Engineer: Which surface of this bacterial NIPSNAP domain-containing protein does the nanobody cover? Both chains are numbered sequentially, without antibody numbering.

Target: MQRREFLASSVIGSVGTVMAISELTQAVEGSGKSKQLLELRRYQIATPEKRDRLEKFLAEVAIPVWNNLGIRPVGVFRYLEGEDPSLFVLLPHNTCETVIREMAALLSDPRAQAAGKEVLEDSFDDPTYQRVESSLLLAFDGVPQVEVPSTADSRIFQLRIYESHNLTKHVKKVEMFNTGGELAIFRRLKMNPVFFGQALIGTKLPNLTYMLGFDTIEAQKQAWAAFLKDPEWLQLRDKPEYAQTVSNITNILLRPSPVSQI

Starting nanobody: QVQLQESGGGLVQPGGSLRLSCAASGSISENITLGWYRQAPGKQRELVAAIFFEGLANYADSVKGRFTISRDNAKNTVYLQMNSLKPEDTAVYYCTAKRNGSPRFYWGQGTQVTVSS

Folding the sequences together gives this model.
Amino acid sequence: MQRREFLASSVIGSVGTVMAISELTQAVEGSGKSKQLLELRRYQIATPEKRDRLEKFLAEVAIPVWNNLGIRPVGVFRYLEGEDPSLFVLLPHNTCETVIREMAALLSDPRAQAAGKEVLEDSFDDPTYQRVESSLLLAFDGVPQVEVPSTADSRIFQLRIYESHNLTKHVKKVEMFNTGGELAIFRRLKMNPVFFGQALIGTKLPNLTYMLGFDTIEAQKQAWAAFLKDPEWLQLRDKPEYAQTVSNITNILLRPSPVSQI
Amino acid sequence: QVQLQESGGGLVQPGGSLRLSCAASGSISENITLGWYRQAPGKQRELVAAIFFEGLANYADSVKGRFTISRDNAKNTVYLQMNSLKPEDTAVYYCTAKRNGSPRFYWGQGTQVTVSS
Repeated sequence: MQRREFLASSVIGSVGTVMAISELTQAVEGSGKSKQLLELRRYQIATPEKRDRLEKFLAEVAIPVWNNLGIRPVGVFRYLEGEDPSLFVLLPHNTCETVIREMAALLSDPRAQAAGKEVLEDSFDDPTYQRVESSLLLAFDGVPQVEVPSTADSRIFQLRIYESHNLTKHVKKVEMFNTGGELAIFRRLKMNPVFFGQALIGTKLPNLTYMLGFDTIEAQKQAWAAFLKDPEWLQLRDKPEYAQTVSNITNILLRPSPVSQI
Repeated sequence: QVQLQESGGGLVQPGGSLRLSCAASGSISENITLGWYRQAPGKQRELVAAIFFEGLANYADSVKGRFTISRDNAKNTVYLQMNSLKPEDTAVYYCTAKRNGSPRFYWGQGTQVTVSS
């Protein structure tokens, strides 16, 4: 029983179809959250100074505007290792309306004029970023809303993209995570979701994309070591119905930007 | 960089079995997909099998049910158990590694498998 469930619990056992329906409605709502549309952007950035410029713009302009539209929590991630100063940005939308409207809302907000000109009016020959690549994903039933599994200073994230060679195998891999039970195994072993989504639009299609969060890189290594030998995973992995559902995996370790809400 | 060393090739009669091994040097085992390709004389190199870090495997149609790929992540080693070998399995077998998130493949030097009576 969670603390919110007690708000209406003065009688969960009371009778009456009316009271039972009220208590059941709260219980059912707790299990059936609507699925977010997840917008995942990669900003290709040439230098750390330009990354810092974009991060400042995100903190002072874009994230506040997005939060006012109900787009939250916004994730901003740097590569964990290496010299690439590019950024990943996660925008969780509750409706498709904000997918359509966020650019116009951003450009018309007073914050854009007050603090956004360094990015929004940068010169052609010195752009803040080289390009943006974007995906739009539908959240999984098993992770219908973005989760924030860690607030530790040392936290890291793991982004994985699973491609499939056709639509049928793609749907089977999505099923393997949800009703097949792979997500439940991940959670039991502390492979903590941030998001899981079926890509609707983007590159490398068809694919599913997900992100895990960990308190430390050591926790990430320990969780994967346990997962690889876990008897439930070994049994699920070898089911014939899930054979050959993945044709390529992209795996990227990330750290949060200082401006990230995740 | 990843370096790959194959072993286990040889001459075998039709219907026989061989087990290939390949050790991969490198510290990022979860970021590496391991596999086997083969090249018969006069033919293009083709995928035989690949295995992801978490043990999911893919096979070419010509070897399904006869070959099994496995990996030992503690040793960064991939194995190919080849059963019910046929003359058309005769080829040089190359161990491969692909770093996740990169298009770059690393290749071993190859090991000859010859299926002949």

Analyst: It covers strands bearing the target's Arg160, Tyr162 and Ser247 through Asn251, the loop from Ala243 to Val246, and helical residues including Trp224, Leu228 and Trp233. The binder's CDR2 supplies most contacts. Every structure and outcome here is a model's prediction, not a laboratory measurement.

Engineer: Taking that nanobody as the template, our best design so far, what does N31S in CDR1 do?

Analyst: Predicted affinity is essentially unchanged, so the template stays. The binder's Asn31 hydrogen-bonds to and rests against the target's Asn251. Serine loses the packing but bonds to both side chain and backbone, apparently an even trade.

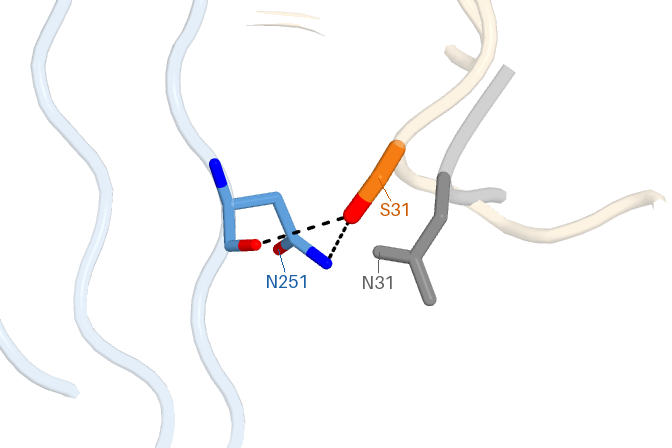
N31S beside Asn251, with the old side chain gray, the new one orange and target residues blue. Dashes in these pictures mark polar contacts in a single prediction; the text follows the consensus of the predictions, so the two can differ.

Engineer: What about E54D and L56F in CDR2, with G101L in CDR3?

Analyst: The calculation strongly disfavors them and cannot place the variant reliably. The template's Glu54 reaches the target's Arg160, Tyr162 and Trp233, while its Leu56 lies against Trp233 and Val246. Aspartate may fall short, or the larger residues may crowd the interface.

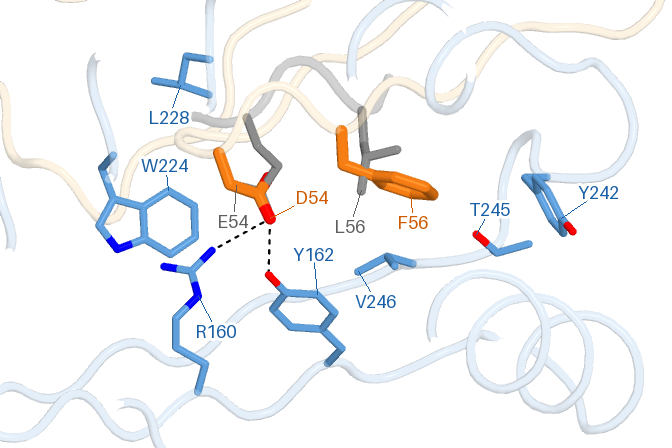
E54D and L56F near the target's Arg160, Tyr162 and Val246.

Engineer: And E30D and N31Y in CDR1, plus G55S in CDR2?

Analyst: Predicted affinity decreases sharply, again without a dependable pose. The binder's Glu30 bond to the target's Gln220 and Asn31 bond to Asn251 are at stake, but no substitution can be blamed individually.

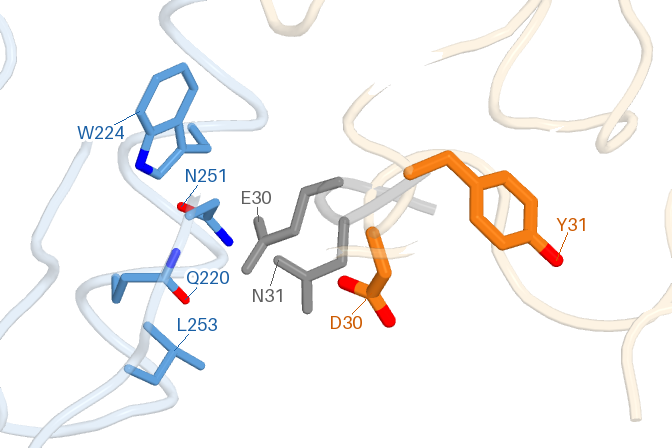
E30D and N31Y overlaid on the template's pose, near the target's Gln220, Trp224 and Asn251.

Engineer: How does E54Q fare?

Analyst: It is predicted to strengthen binding and becomes the template. Glutamine gives up the salt bridge to the target's Arg160 but keeps the Tyr162 hydrogen bond and the Trp233 contacts, while the binder's Leu56 slips off Val246. A neutral amide of equal reach may cost less to bury among aromatic rings.

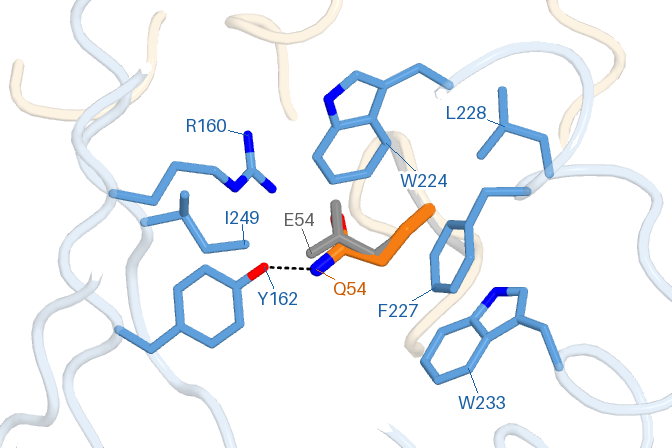
E54Q among the target's Arg160, Tyr162 and Trp233.

Engineer: What happens with E30W, L56I and, in CDR3, F105L?

Analyst: Predicted affinity increases, and all three carry forward. Trp30 trades a hydrogen bond to the target's Gln220 for broad contact with Trp224 and Asn251. Ile56 reaches Val246 as well as Trp233, while position 105 makes no lasting contact either way.

The binder's Asn31 shifts its bond to the Asn251 backbone, Asn100 bonds to the Ile249 backbone, and Gly101 replaces Lys98 at Asn248. Gln54 stops packing against Trp233. Added nonpolar contact may help, but the credit is shared.

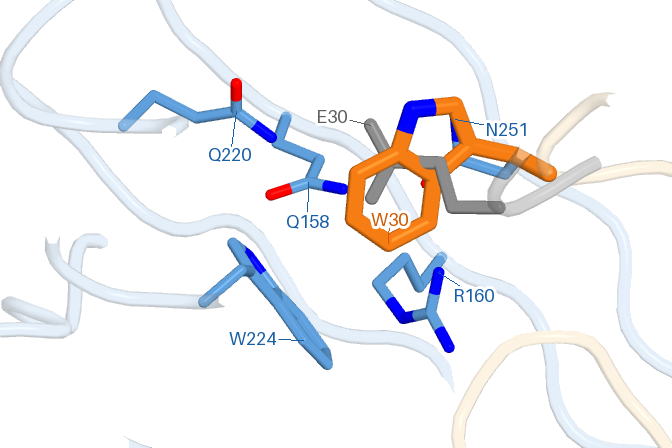
E30W near the target's Gln220, Trp224 and Asn251.

Engineer: What does N100W do in CDR3?

Analyst: It is expected to reduce affinity greatly. Tryptophan contacts the target's Thr250 and Ile252, but Asn100's bond to the Ile249 backbone disappears, as does Gly101's to Asn248. The bulky ring probably displaces the loop from the strand.

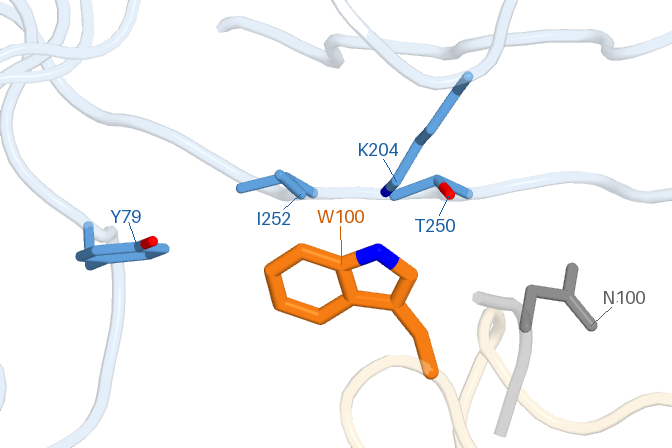
N100W near the target's Thr250 and Ile252, with the template overlaid on the new pose.

Engineer: Suppose G55D, I56L and N100G come together?

Analyst: They are predicted to weaken binding severely, leaving no trustworthy pose. Glycine removes the binder's Asn100 amide, and aspartate adds bulk where Gly55 grazes the target's Arg237. Leu56 is tolerated in earlier templates, making it the least likely cause.

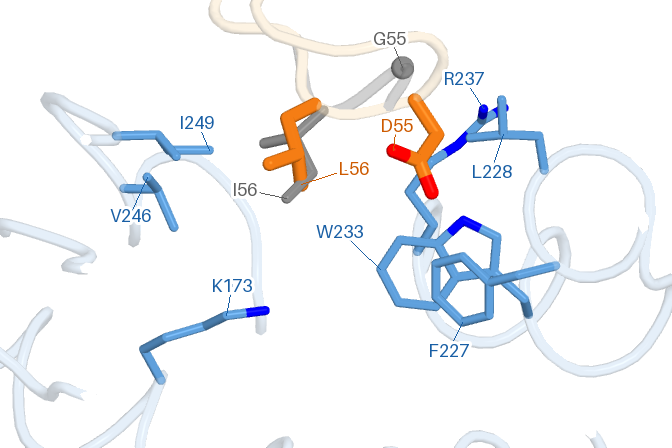
I56L and G55D overlaid on the template's pose, near the target's Trp233, Arg237 and Val246.

Engineer: What about Y59W in CDR2?

Analyst: The calculation favors it, making this the template. Tyr59 offers only a backbone hydrogen bond to the target's Gln244. Tryptophan keeps that, adds further hydrogen bonding and lies against Ala243 and Gln244, so its larger ring seems to cover this loop better.

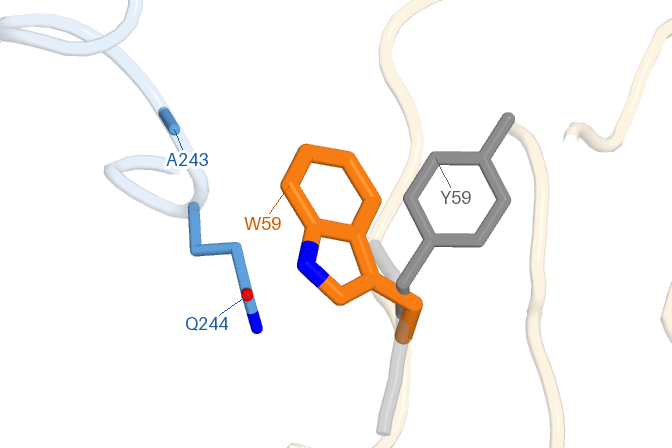
Y59W beside the target's Ala243 and Gln244.

Engineer: How does G55R compare?

Analyst: Predicted affinity decreases steeply, and the model finds no convincing arrangement. The binder's Gly55 only brushes the target's Arg237. Arginine could bring charge repulsion, but serine and aspartate also appear in strongly disfavored variants, suggesting a need for glycine's size or backbone freedom.

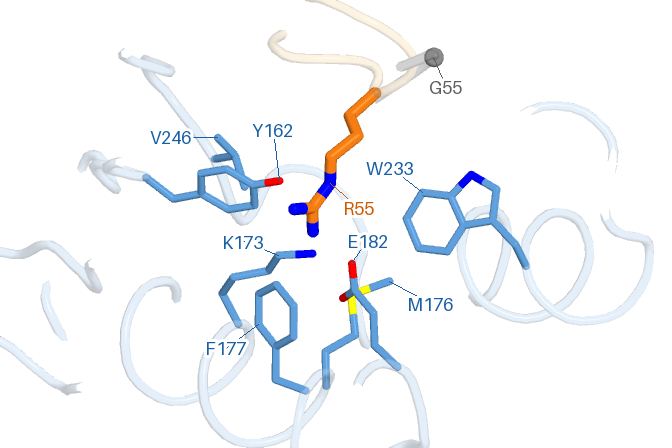
G55R overlaid on the template's pose, near the target's Lys173, Glu182 and Trp233.

Engineer: And F53S, also in CDR2?

Analyst: It is predicted to weaken binding considerably. Both side chains merely skim the target's Leu228, so direct contact explains little. However, the binder's Trp30 and Asn31 lose contacts with Asn251, and Gln54 loses its template hydrogen bond to Arg160. The ring may brace neighboring residues.

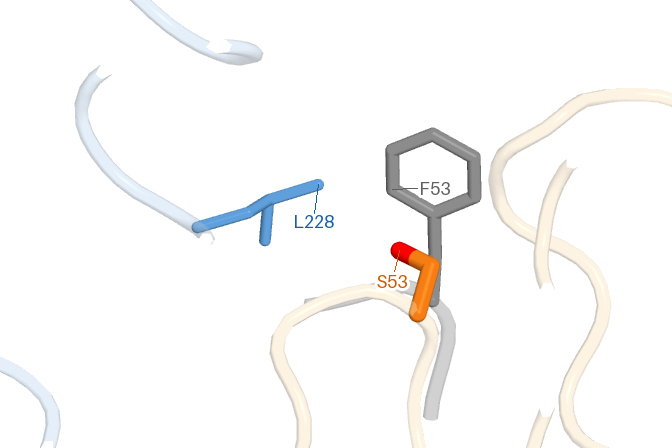
F53S beside the target's Leu228.

Engineer: What does N31W bring?

Analyst: The calculation shows no clear preference, so the template stands. Trp31 gives up the bond to the target's Asn251 backbone and spreads across Gln158, Arg160, Trp224 and Asn251. Meanwhile the binder's Trp30 loses Trp224 and Asn251, suggesting that the rings compete for one patch.

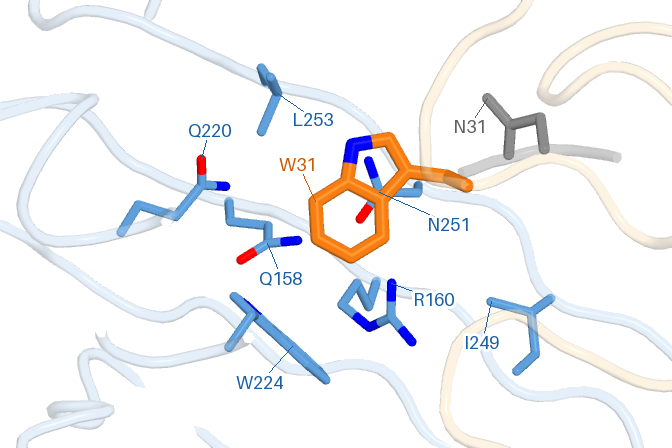
N31W among the target's Gln158, Arg160, Trp224 and Asn251.

Engineer: How about N31F, W59F and G101A?

Analyst: Together they are expected to reduce affinity substantially. Phe31 trades its hydrogen bond for packing around the target's Trp224 and Asn251. Phe59 retains only the backbone bond to Gln244, and Ala101 lacks Gly101's bond to Asn248. These losses plausibly outweigh the new packing, though their shares are unknown.

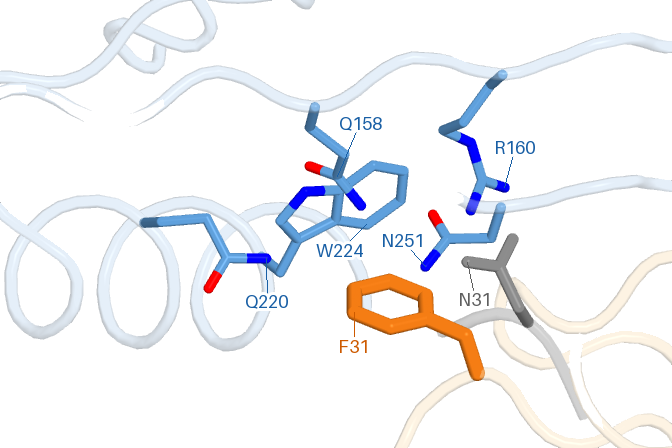
N31F near the target's Gln158, Trp224 and Asn251, with the template overlaid on the new pose.

Engineer: What of F53L with N58L in CDR2, and G101R?

Analyst: The calculation heavily disfavors the combination and yields no credible pose. Leucine cannot reproduce the binder's Asn58 hydrogen bond to the target's Val246 backbone. Removing the Phe53 ring or enlarging Gly101 could also matter.

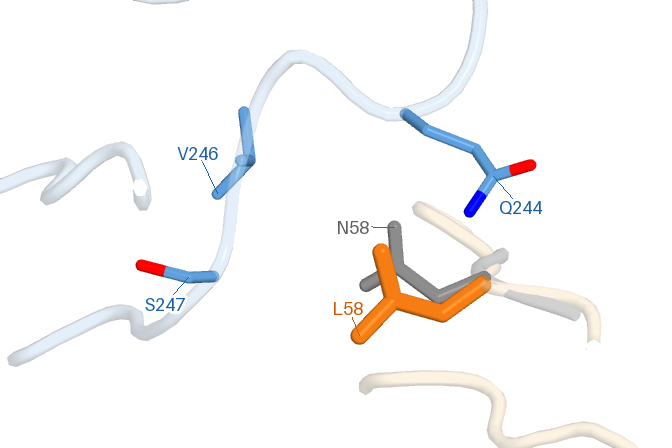
N58L overlaid on the template's pose, near the target's Gln244, Val246 and Ser247.

Engineer: And Q54N, G55N and N58I?

Analyst: Predicted affinity decreases drastically, with the placement uncertain. The shorter Asn54 may miss the target's Arg160 and Tyr162, Ile58 has no polar side chain for Val246, and Gly55 is replaced. Any of these could contribute.

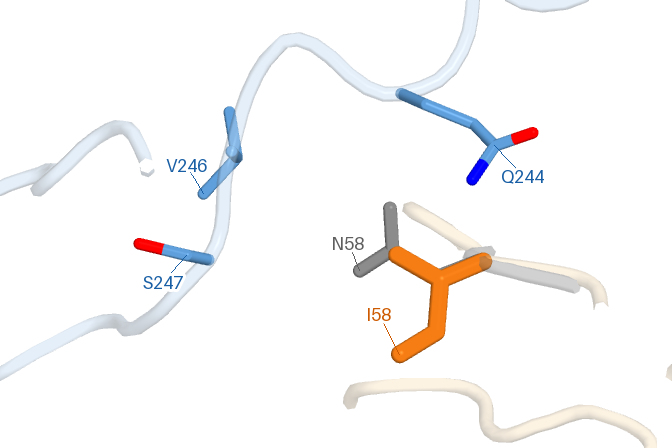
N58I overlaid on the template's pose, near the target's Gln244, Val246 and Ser247.

Engineer: What does F52L do in CDR2?

Analyst: It is predicted to weaken binding greatly, and no reliable pose emerges. The binder's Phe52 lies along the target's Val246, Ser247, Asn248 and Ile249. Leucine is also hydrophobic, but probably cannot replace that broad, flat face.

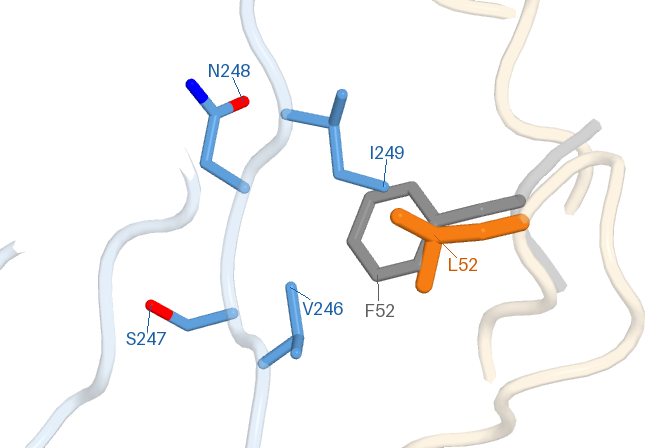
F52L beside the target's Val246 through Ile249.

Engineer: What about N31E, F52Y and I56L?

Analyst: Predicted affinity stays about level, so the template remains. Glu31 forms a salt bridge with the target's Arg160, and Tyr52 keeps most of the ring's packing while bonding to the backbone from Val246 to Asn248. Leu56 loses Val246, however, and the binder's Asn100 and Gly101 lose their strand bonds. Gains and losses appear to cancel.

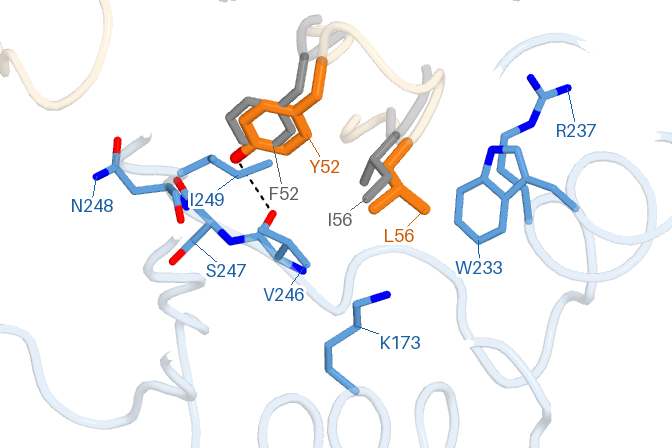
F52Y and I56L near the target's Trp233 and Val246 through Ile249.

Engineer: Which design is best overall?

Analyst: The one carrying E30W, E54Q, L56I, Y59W and F105L. Its interface is confidently modelled, and its predicted affinity is far above the starting nanobody's.

Final nanobody: QVQLQESGGGLVQPGGSLRLSCAASGSISWNITLGWYRQAPGKQRELVAAIFFQGIANWADSVKGRFTISRDNAKNTVYLQMNSLKPEDTAVYYCTAKRNGSPRLYWGQGTQVTVSS

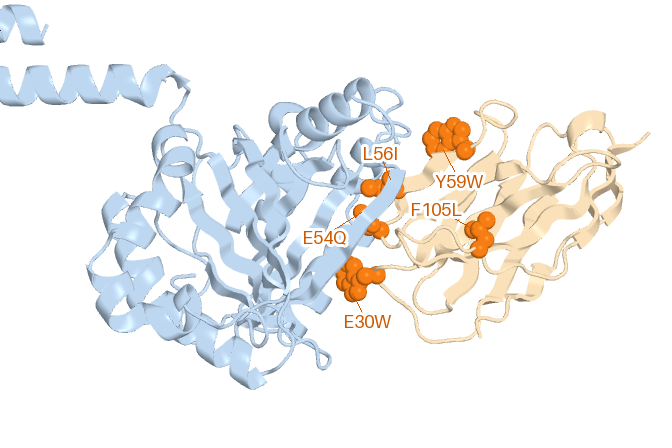
The final complex, with the target pale blue, the binder pale orange and side chains differing from the start as orange spheres.

Engineer: What does this target want from a binder?

Analyst: The predictions favor an aromatic ring at binder position 52 along the target's Val246 to Ile249, neutral glutamine at 54 toward Arg160 and Tyr162, and tryptophan at 59 against Ala243 and Gln244. Trp30 against Trp224 and Ile56 against Trp233 and Val246 are supported only as part of a combination.

They also favor keeping Phe53, Gly55 and the hydrogen bonds from Asn58, Asn100 and Gly101, though the evidence for 58 and 101 comes from combined substitutions. Position 31 tolerates serine or tryptophan without gain. Avoid stripping the rings from 52 or 53, adding bulk at 55 or 100, and probably shortening 54.